User: The target is the bacterial DNA topology modulation protein FlaR: MKIQIIGYSGSGKSTLAKTLANHYNLPLLYLDAVNFYDNWQERTFEEKNAIVEKFLNDNPDGWVIDGNYSNIGKRRFEESDITIFLNYNRFYCYKMAKQRFKENKNKKRESCPCIETFDLGFRWWILYQSRTNKRRKKHIENLNKTKNIKLTFKNRKQLEKYLRKNNILN
The starting nanobody, numbered sequentially along its chain, is: QVQLQESGGGLVQAGGSLRLSCAASGSIYGGYESGWYRQAPGKEREFVAAINSEGSTDYADSVKGRFTISRDNAKNTVYLQMNSLKPEDTAVYYCAVLVYDDGGKSYWGQGTQVTVSS

Predicted starting complex, target first:
């Protein structure tokens, strides 16, 4: 079972990815941790692709991958059995990202090797720059590369209903 | 560490042109979005233009058709060509590099002054 999770910043992609990886006992890759190493240092494009390619080759029987980064490890979209799009409202994502920043102040998250900020650039990204028609179309294109199961959730309630129906969430 | 250095600001008459440059140094390799923001005296910083890693651009309505953002990946440099400048374009212009997916970081330059005289 090969699961790809995409969605807007602040939608909870990494939390869902961990939940699914634990439930199905699958290896997990966070693309933020591929893109960055310590102190927001970006890897080269070749290094990022090599990490994703190695992960895919090492785990032919299944995996969970979290992240949008559509220009990295493109093979994952074609190999996925399930792609989940967290298509949440921009203001909800903003609220959740703000709350997560407050709760994790000066701490690293498992999904990212860097201390998160909630600066003006990130706020503008959540509300506007990540929400362009071109970026929305790209998410839909990536969702449609999965041939088996394509799932879109517009809010947390829909996601939780699905997880309970499938005995993933109690 | 990523460091950003803006250049190309100055004084220009209304109707004139300027080209801003933003050179990035450090571990940043094109998987990011770059942009220009500006702040006029007594106002909040506002979005001007952005270019993503695939070359797609976006502009504030107030600058569409007059300003052009571009990027030279080989030089790790982003440009803002500003034509048909107006007094209301007077501001400090900031370069930003936005490295986001689910979380992320923004990097900002120190700013460069653009003054458009009537």
């Amino acid at each position: 079972m090969k699961i790809q999770i995409i969605g807007y910043s602040g939608s909870g992609k990494s939390t869902l990815a961990k939940t699914l990886a634990n439930h199905y006992n699958l290896p997990l890759l966070y693309l933020d941790a591929v893109n960055f190493y310590d102190n927001w240092q970006e890897r080269t494009f070749e290094e990022k692709n090599a990490i994703v390619e190695k992960f895919l080759n090492d785990n032919p029987d299944g995996w969970v991958i979290d992240g949008n980064y559509s220009n990295i490890g493109k093979r994952r979209f074609e190999e996925s059995d399930i792609t989940i799009f967290l298509n949440y409202n921009r203001f909800y994502c903003y609220k959740m990202a703000k709350q997560r920043f407050k709760e994790n102040k000066n701490k690293k998250r498992e999904s990212c090797p860097c201390i998160e900020t909630f600066d003006l650039g990130f706020r503008w990204w959540i509300l506007y720059q990540s929400r362009t028609n071109k970026r929305r179309k790209k998410h839909i294109e990536n969702l449609n590369k999965t041939k088996n199961i394509k799932l879109t959730f517009k809010n947390r309630k829909q996601l939780e209903k699905y997880l309970r129906k499938n005995n993933i969430l109690n | 560490q990523v460091q950003l250095q803006e250049s190309g600001g100055g004084l220009v008459q209304a109707g004139g042109s300027l080209r801003l440059s933003c050179a990035a140094s450090g571990s940043i390799y094109g998987g990011y979005e770059s942009g220009w923001y500006r702040q006029a005296p007594g106002k909040e910083r506002e979005f001007v233009a952005a270019i993503n890693s695939e070359g797609s651009t976006d502009y504030a309505d107030s600058v569409k058709g007059r300003f052009t953002i571009s990027r030279d990946n080989a030089k790790n440099t982003v440009y803002l060509q500003m034509n048909s400048l107006k007094p209301e374009d007077t501001a400090v212009y900031y370069c930003a590099v936005l490295v986001y997916d689910d979380g992320g970081k923004s990097y900002w330059g120190q700013g460069t002054q653009v003054t458009v005289s009537s």
All structures and binding changes here are computed predictions, not observations.

In the binder's CDR3, S106 hydrogen-bonds to target D119. Predict the consequence of S106I for target engagement.

Model: Probably weaker engagement. The variant has no reliable pose. Isoleucine lacks serine's hydroxyl, so it likely leaves the target's carboxylate without a partner.

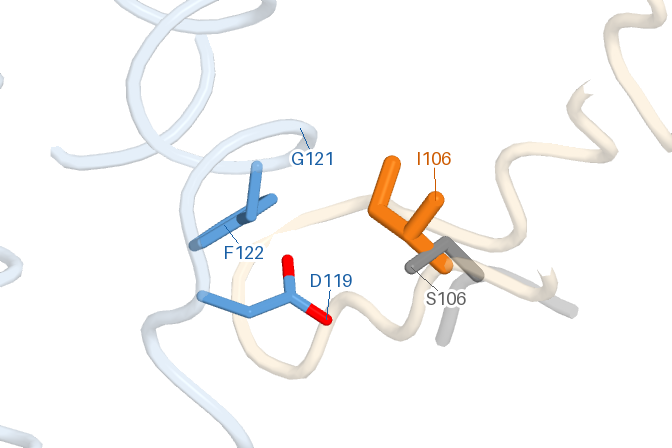
S106I near target D119, G121 and F122, with the old side chain gray, the new one orange and target residues blue. Only one of the repeated predictions is pictured each time, with dashes for its possible hydrogen bonds; a bond that most other predictions lack is treated as absent in the text.

User: G104, also in CDR3, only grazes target W40 and T117. Is G104D favourable or unfavourable for binding?

Model: Unfavourable, as predicted. The binder's placement becomes uncertain. Aspartate may crowd the loop or restrict a bend that glycine allows.

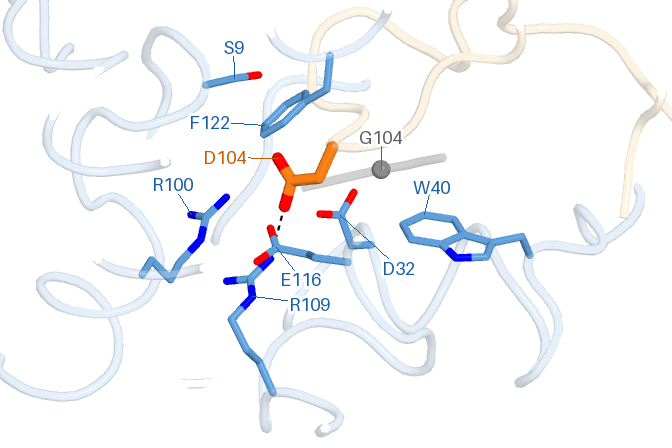
G104D with target D32, W40, R109 and E116.

User: In CDR1, Y29 lies against target E42, R43 and T44, its backbone hydrogen-bonding to E42. Briefly: Y29R and binding?

Model: Predicted to impair it. No convincing complex emerges. Arginine could pair with target E42, but the flat ring probably suits this surface better.

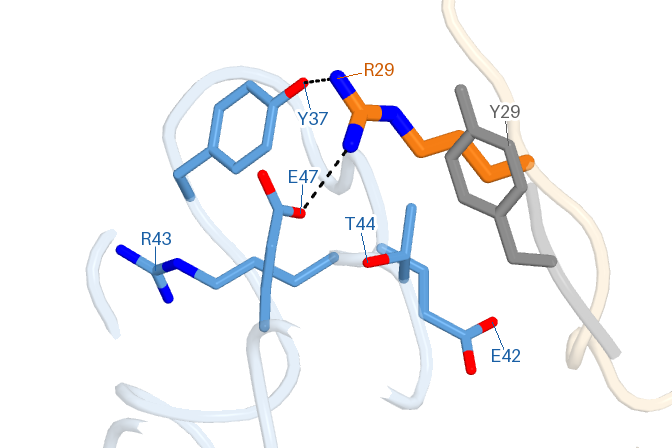
Y29R with target E42, R43 and T44.

User: CDR3's Y100 rests on target G121, F122 and W125, hydrogen-bonding to D119 and the F122 backbone. What does Y100H do to engagement?

Model: Probably much stronger engagement, making this the best design so far. H100 keeps the contact with target W125 and forms a backbone hydrogen bond to Y69. Binder A50 and N52 now reach target Q129, while binder D101 loses contacts, including its salt bridge to target K13. The smaller ring may let the whole binder settle differently.

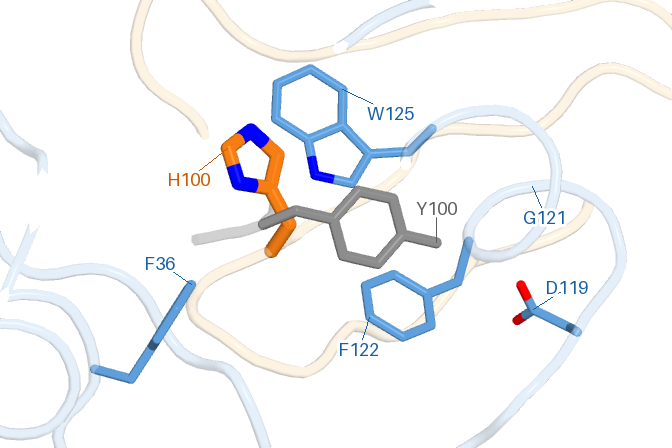
Y100H with target D119, G121, F122 and W125.

User: With H100 in place, CDR3's D102 forms salt bridges with target K13 and R100, plus hydrogen bonds to G10, D32 and R100. Is D102F favourable or unfavourable?

Model: Strongly unfavourable in the prediction, with no dependable pose. A bulky, uncharged ring cannot make those salt bridges and likely fits this polar site poorly.

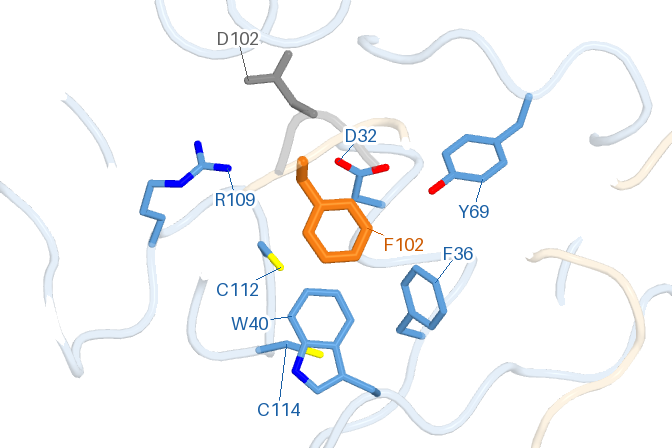
D102F with target D32, F36, W40 and R109.

User: In CDR2, E54 contacts target K134 and R135, with a backbone hydrogen bond to K134 and a salt bridge to K138. E54F and binding?

Model: Expected to impair it severely. The complex can no longer be modelled with confidence. This positively charged patch probably prefers an acid to a hydrophobic ring.

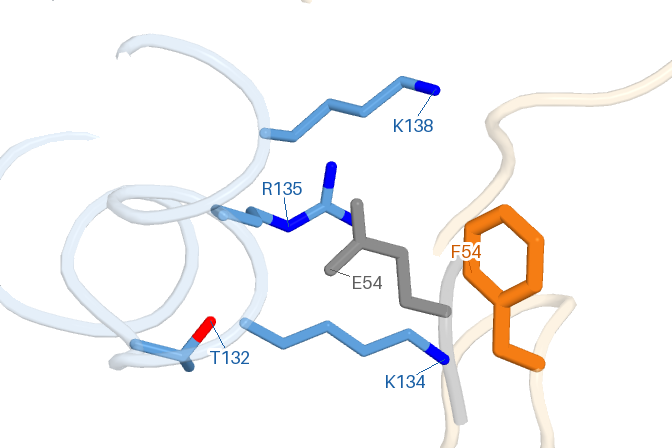
E54F with target K134, R135 and K138.

User: CDR2's D58 touches and hydrogen-bonds to target W124. Predict the effect of D58H on engagement.

Model: Probably no change, so D58 stays. Histidine lies against target W124 and Y128 without the hydrogen bond, perhaps an even trade.

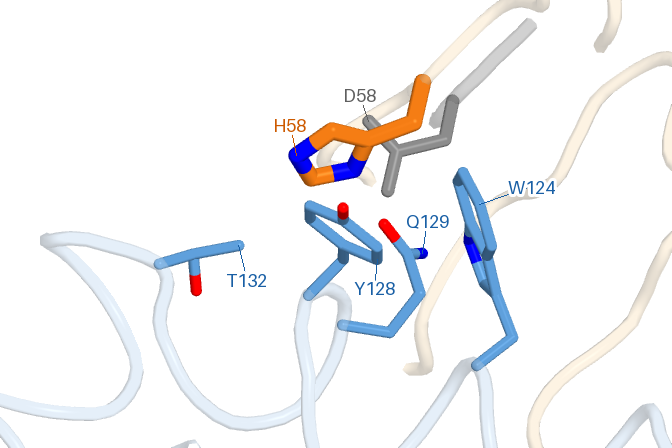
D58H with target W124, Y128 and Q129.

User: G103 in CDR3 brushes target W40, R100, R109, E116 and F122. State whether G103N is favourable or unfavourable.

Model: Computed to be unfavourable. Asparagine contacts target W40, C112 and E116 and hydrogen-bonds to R109, while binder D101 shifts from target D32 toward N68. Its bulk may displace the loop, costing more than the new contacts return.

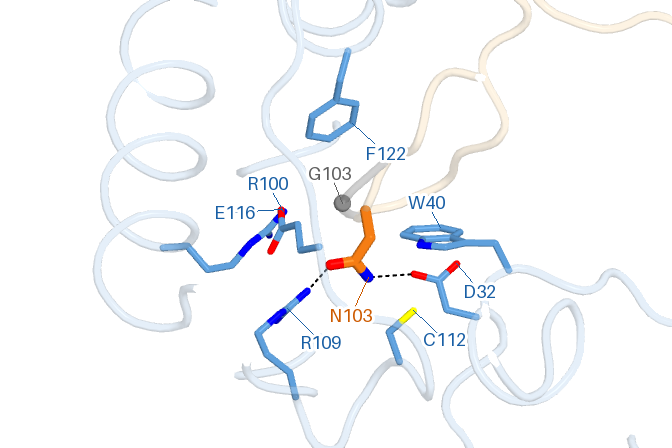
G103N with target W40, R109, C112 and E116.

User: CDR3's D101 sits against target F36, W40 and the like-charged D32, with a backbone hydrogen bond to S9. Briefly: D101E?

Model: Predicted to impair binding greatly. Glutamate keeps the bond to target S9 and reaches N68, W125 and R135, the last through a salt bridge. But binder H100 moves toward target D32 and F36, and binder N52 loses contacts with target Q129. One extra methylene seems enough to disturb the wider fit.

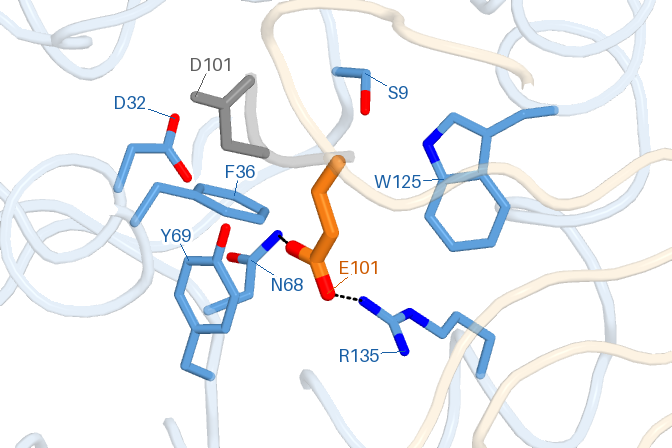
D101E with target S9, D32, N68, W125 and R135.

User: S27 in CDR1 barely reaches target Q41 and E42. What follows for engagement from S27A?

Model: Probably no change, and it is not kept. Alanine makes no lasting contact, and binder S53 and E54 lose contacts with target R135 at no evident cost. Position 27 appears peripheral.

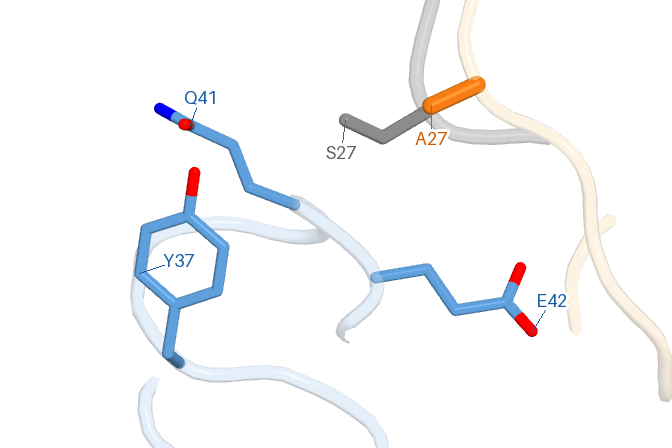
S27A with target Y37, Q41 and E42.

User: Binder E54 still lies against target K134 and R135 and pairs with K138. Is E54D favourable or unfavourable?

Model: Favourable by prediction, and it joins Y100H in the best design so far. Aspartate keeps the contacts with target K134 and forms its salt bridge with R135 instead. Binder S34 gains a backbone hydrogen bond to target Q129 and binder S56 meets target K134, though binder N52 and S53 lose contacts. The shorter acid may seat CDR2 more comfortably.

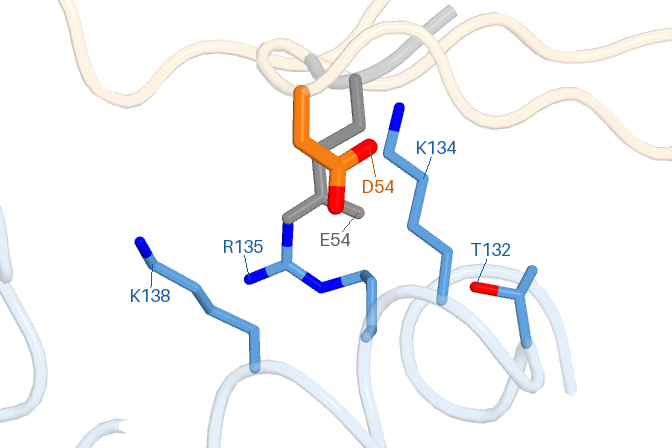
E54D with target K134, R135 and K138.

User: G30 in CDR1 just skims target E42. G30Y and binding?

Model: Expected to impair it. Tyrosine only brushes target E42 and K48. The contacts do not explain the loss, though the loop may need glycine's flexibility.

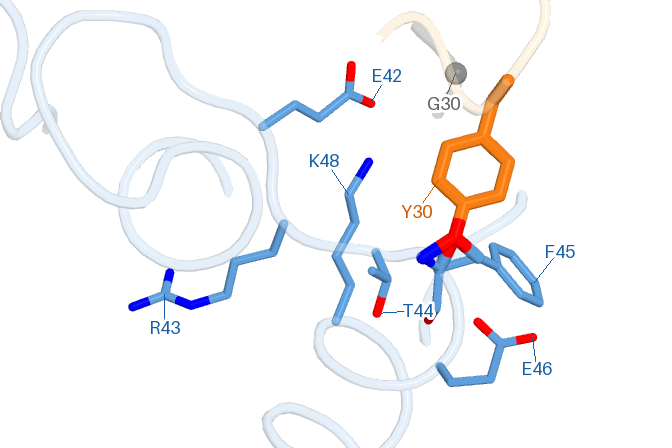
G30Y with target E42, R43 and K48.

User: In the best design so far, binder D58 now hardly touches target Y128. Predict the consequence of D58F.

Model: Probably stronger engagement, so it is carried forward. Phenylalanine rests on target Q129 and T132, and binder Y107 gains a hydrogen bond to the target's W40 backbone. The new contacts of binder S34 and S56 go, as does the salt bridge from binder D54 to target R135. A hydrophobic ring may cover this surface better than aspartate or the more polar histidine, although histidine was tried before E54D.

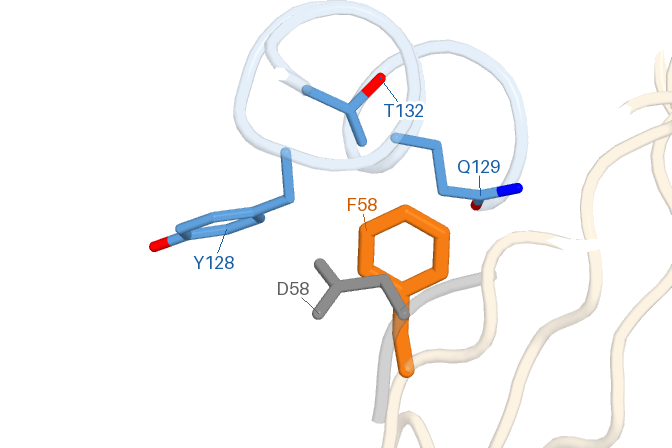
D58F with target Y128, Q129 and T132.

User: CDR3's K105 leans on target W40. Is K105E favourable or unfavourable?

Model: Unfavourable, as modelled. Glutamate still touches target W40, so the contacts leave this unexplained. Lysine's positive charge may better suit the aromatic ring and the nearby acid, target D119.

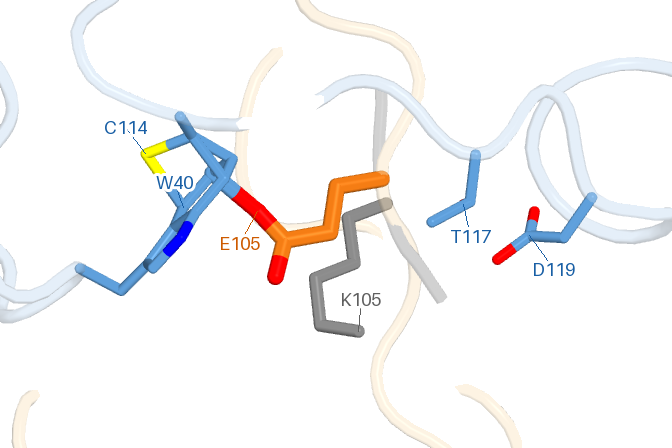
K105E with target W40, T117 and D119.

User: Binder G103 now lightly touches target D32, W40, R100, R109 and F122. Briefly: G103S and binding?

Model: No predicted effect, so glycine stays. Serine contacts target W40 and E116 and hydrogen-bonds to R109 and, through its backbone, D32. However, binder D102 loses its salt bridge to target R109, and binder G104 its bond to target T117. These changes may cancel, with serine small enough to avoid asparagine's penalty.

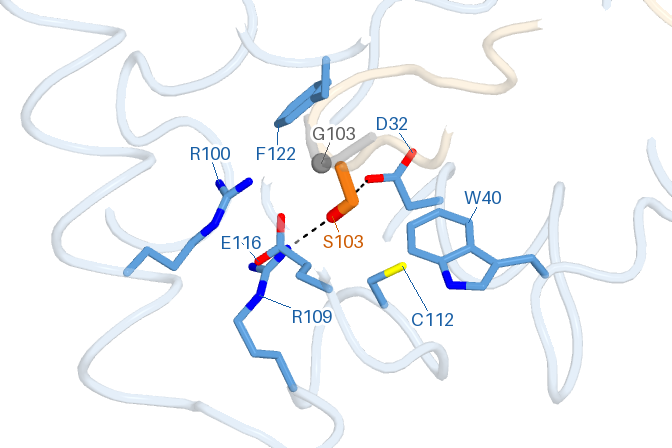
G103S with target D32, W40, R109 and E116.

User: Binder D54 touches target K134 and bonds to it through the backbone. With F58 present, what does the reversion D54E do to engagement?

Model: Probably weaker engagement, so D54 remains. Glutamate retains target K134 and adds a salt bridge to R135, which binder S53 also reaches, but binder N52 loses a hydrogen bond to target Q129. In both comparisons the longer acid fares worse, suggesting that fit matters more than this salt bridge.

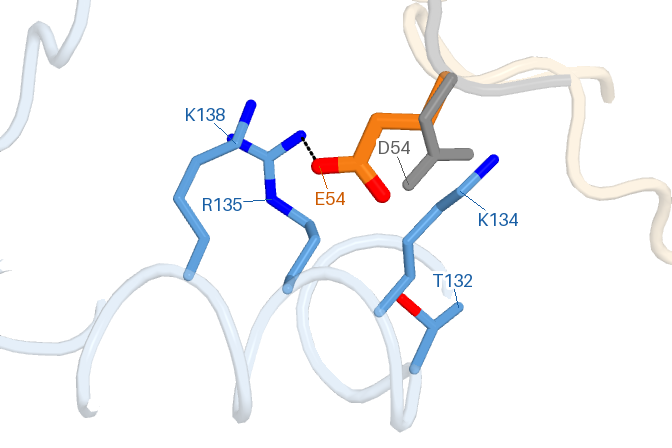
D54E with target K134, R135 and K138.

User: Which design is best overall, and what does this target want from a binder?

Model: The best carries E54D+D58F+Y100H, with a confidently modelled interface and far better predicted binding than the start: QVQLQESGGGLVQAGGSLRLSCAASGSIYGGYESGWYRQAPGKEREFVAAINSDGSTFYADSVKGRFTISRDNAKNTVYLQMNSLKPEDTAVYYCAVLVHDDGGKSYWGQGTQVTVSS

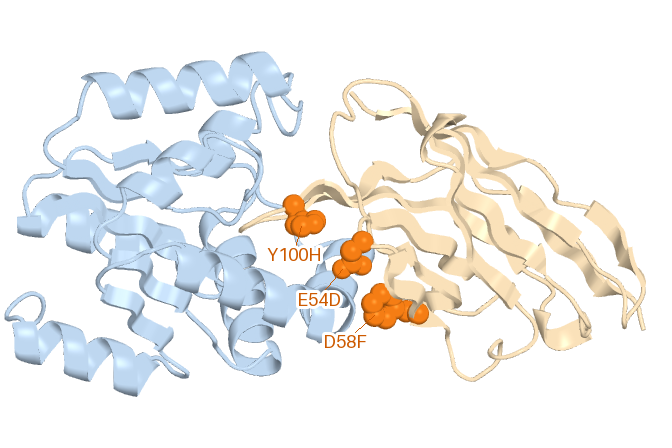
The whole final complex, target pale blue and binder pale orange, with the side chains that differ from the start as orange spheres.

The predictions favour a closely fitted CDR3. They prefer histidine to tyrosine at 100, against target W125, and a short acid at 101, by target S9, N68 and Y69. Aspartate suits 102, among target K13, R100 and R109. Glycine or serine fits 103, glycine 104, lysine 105 on target W40, and serine 106 beside target D119.

In CDR2 they favour aspartate at 54 by target K134 and phenylalanine at 58 over target Q129 and T132. In CDR1 they favour tyrosine at 29, along target E42 to T44, followed by glycine. Binder Y37, R45, F47, L98 and W108 cover target L120, F122, W124 and W125, though no variant tests them.

The predictions argue against lengthening the acids at 54 and 101, putting hydrophobic side chains at 54, 102 or 106, reversing the charge at 105, or replacing the loop glycines with bulky residues, even when new contacts appear.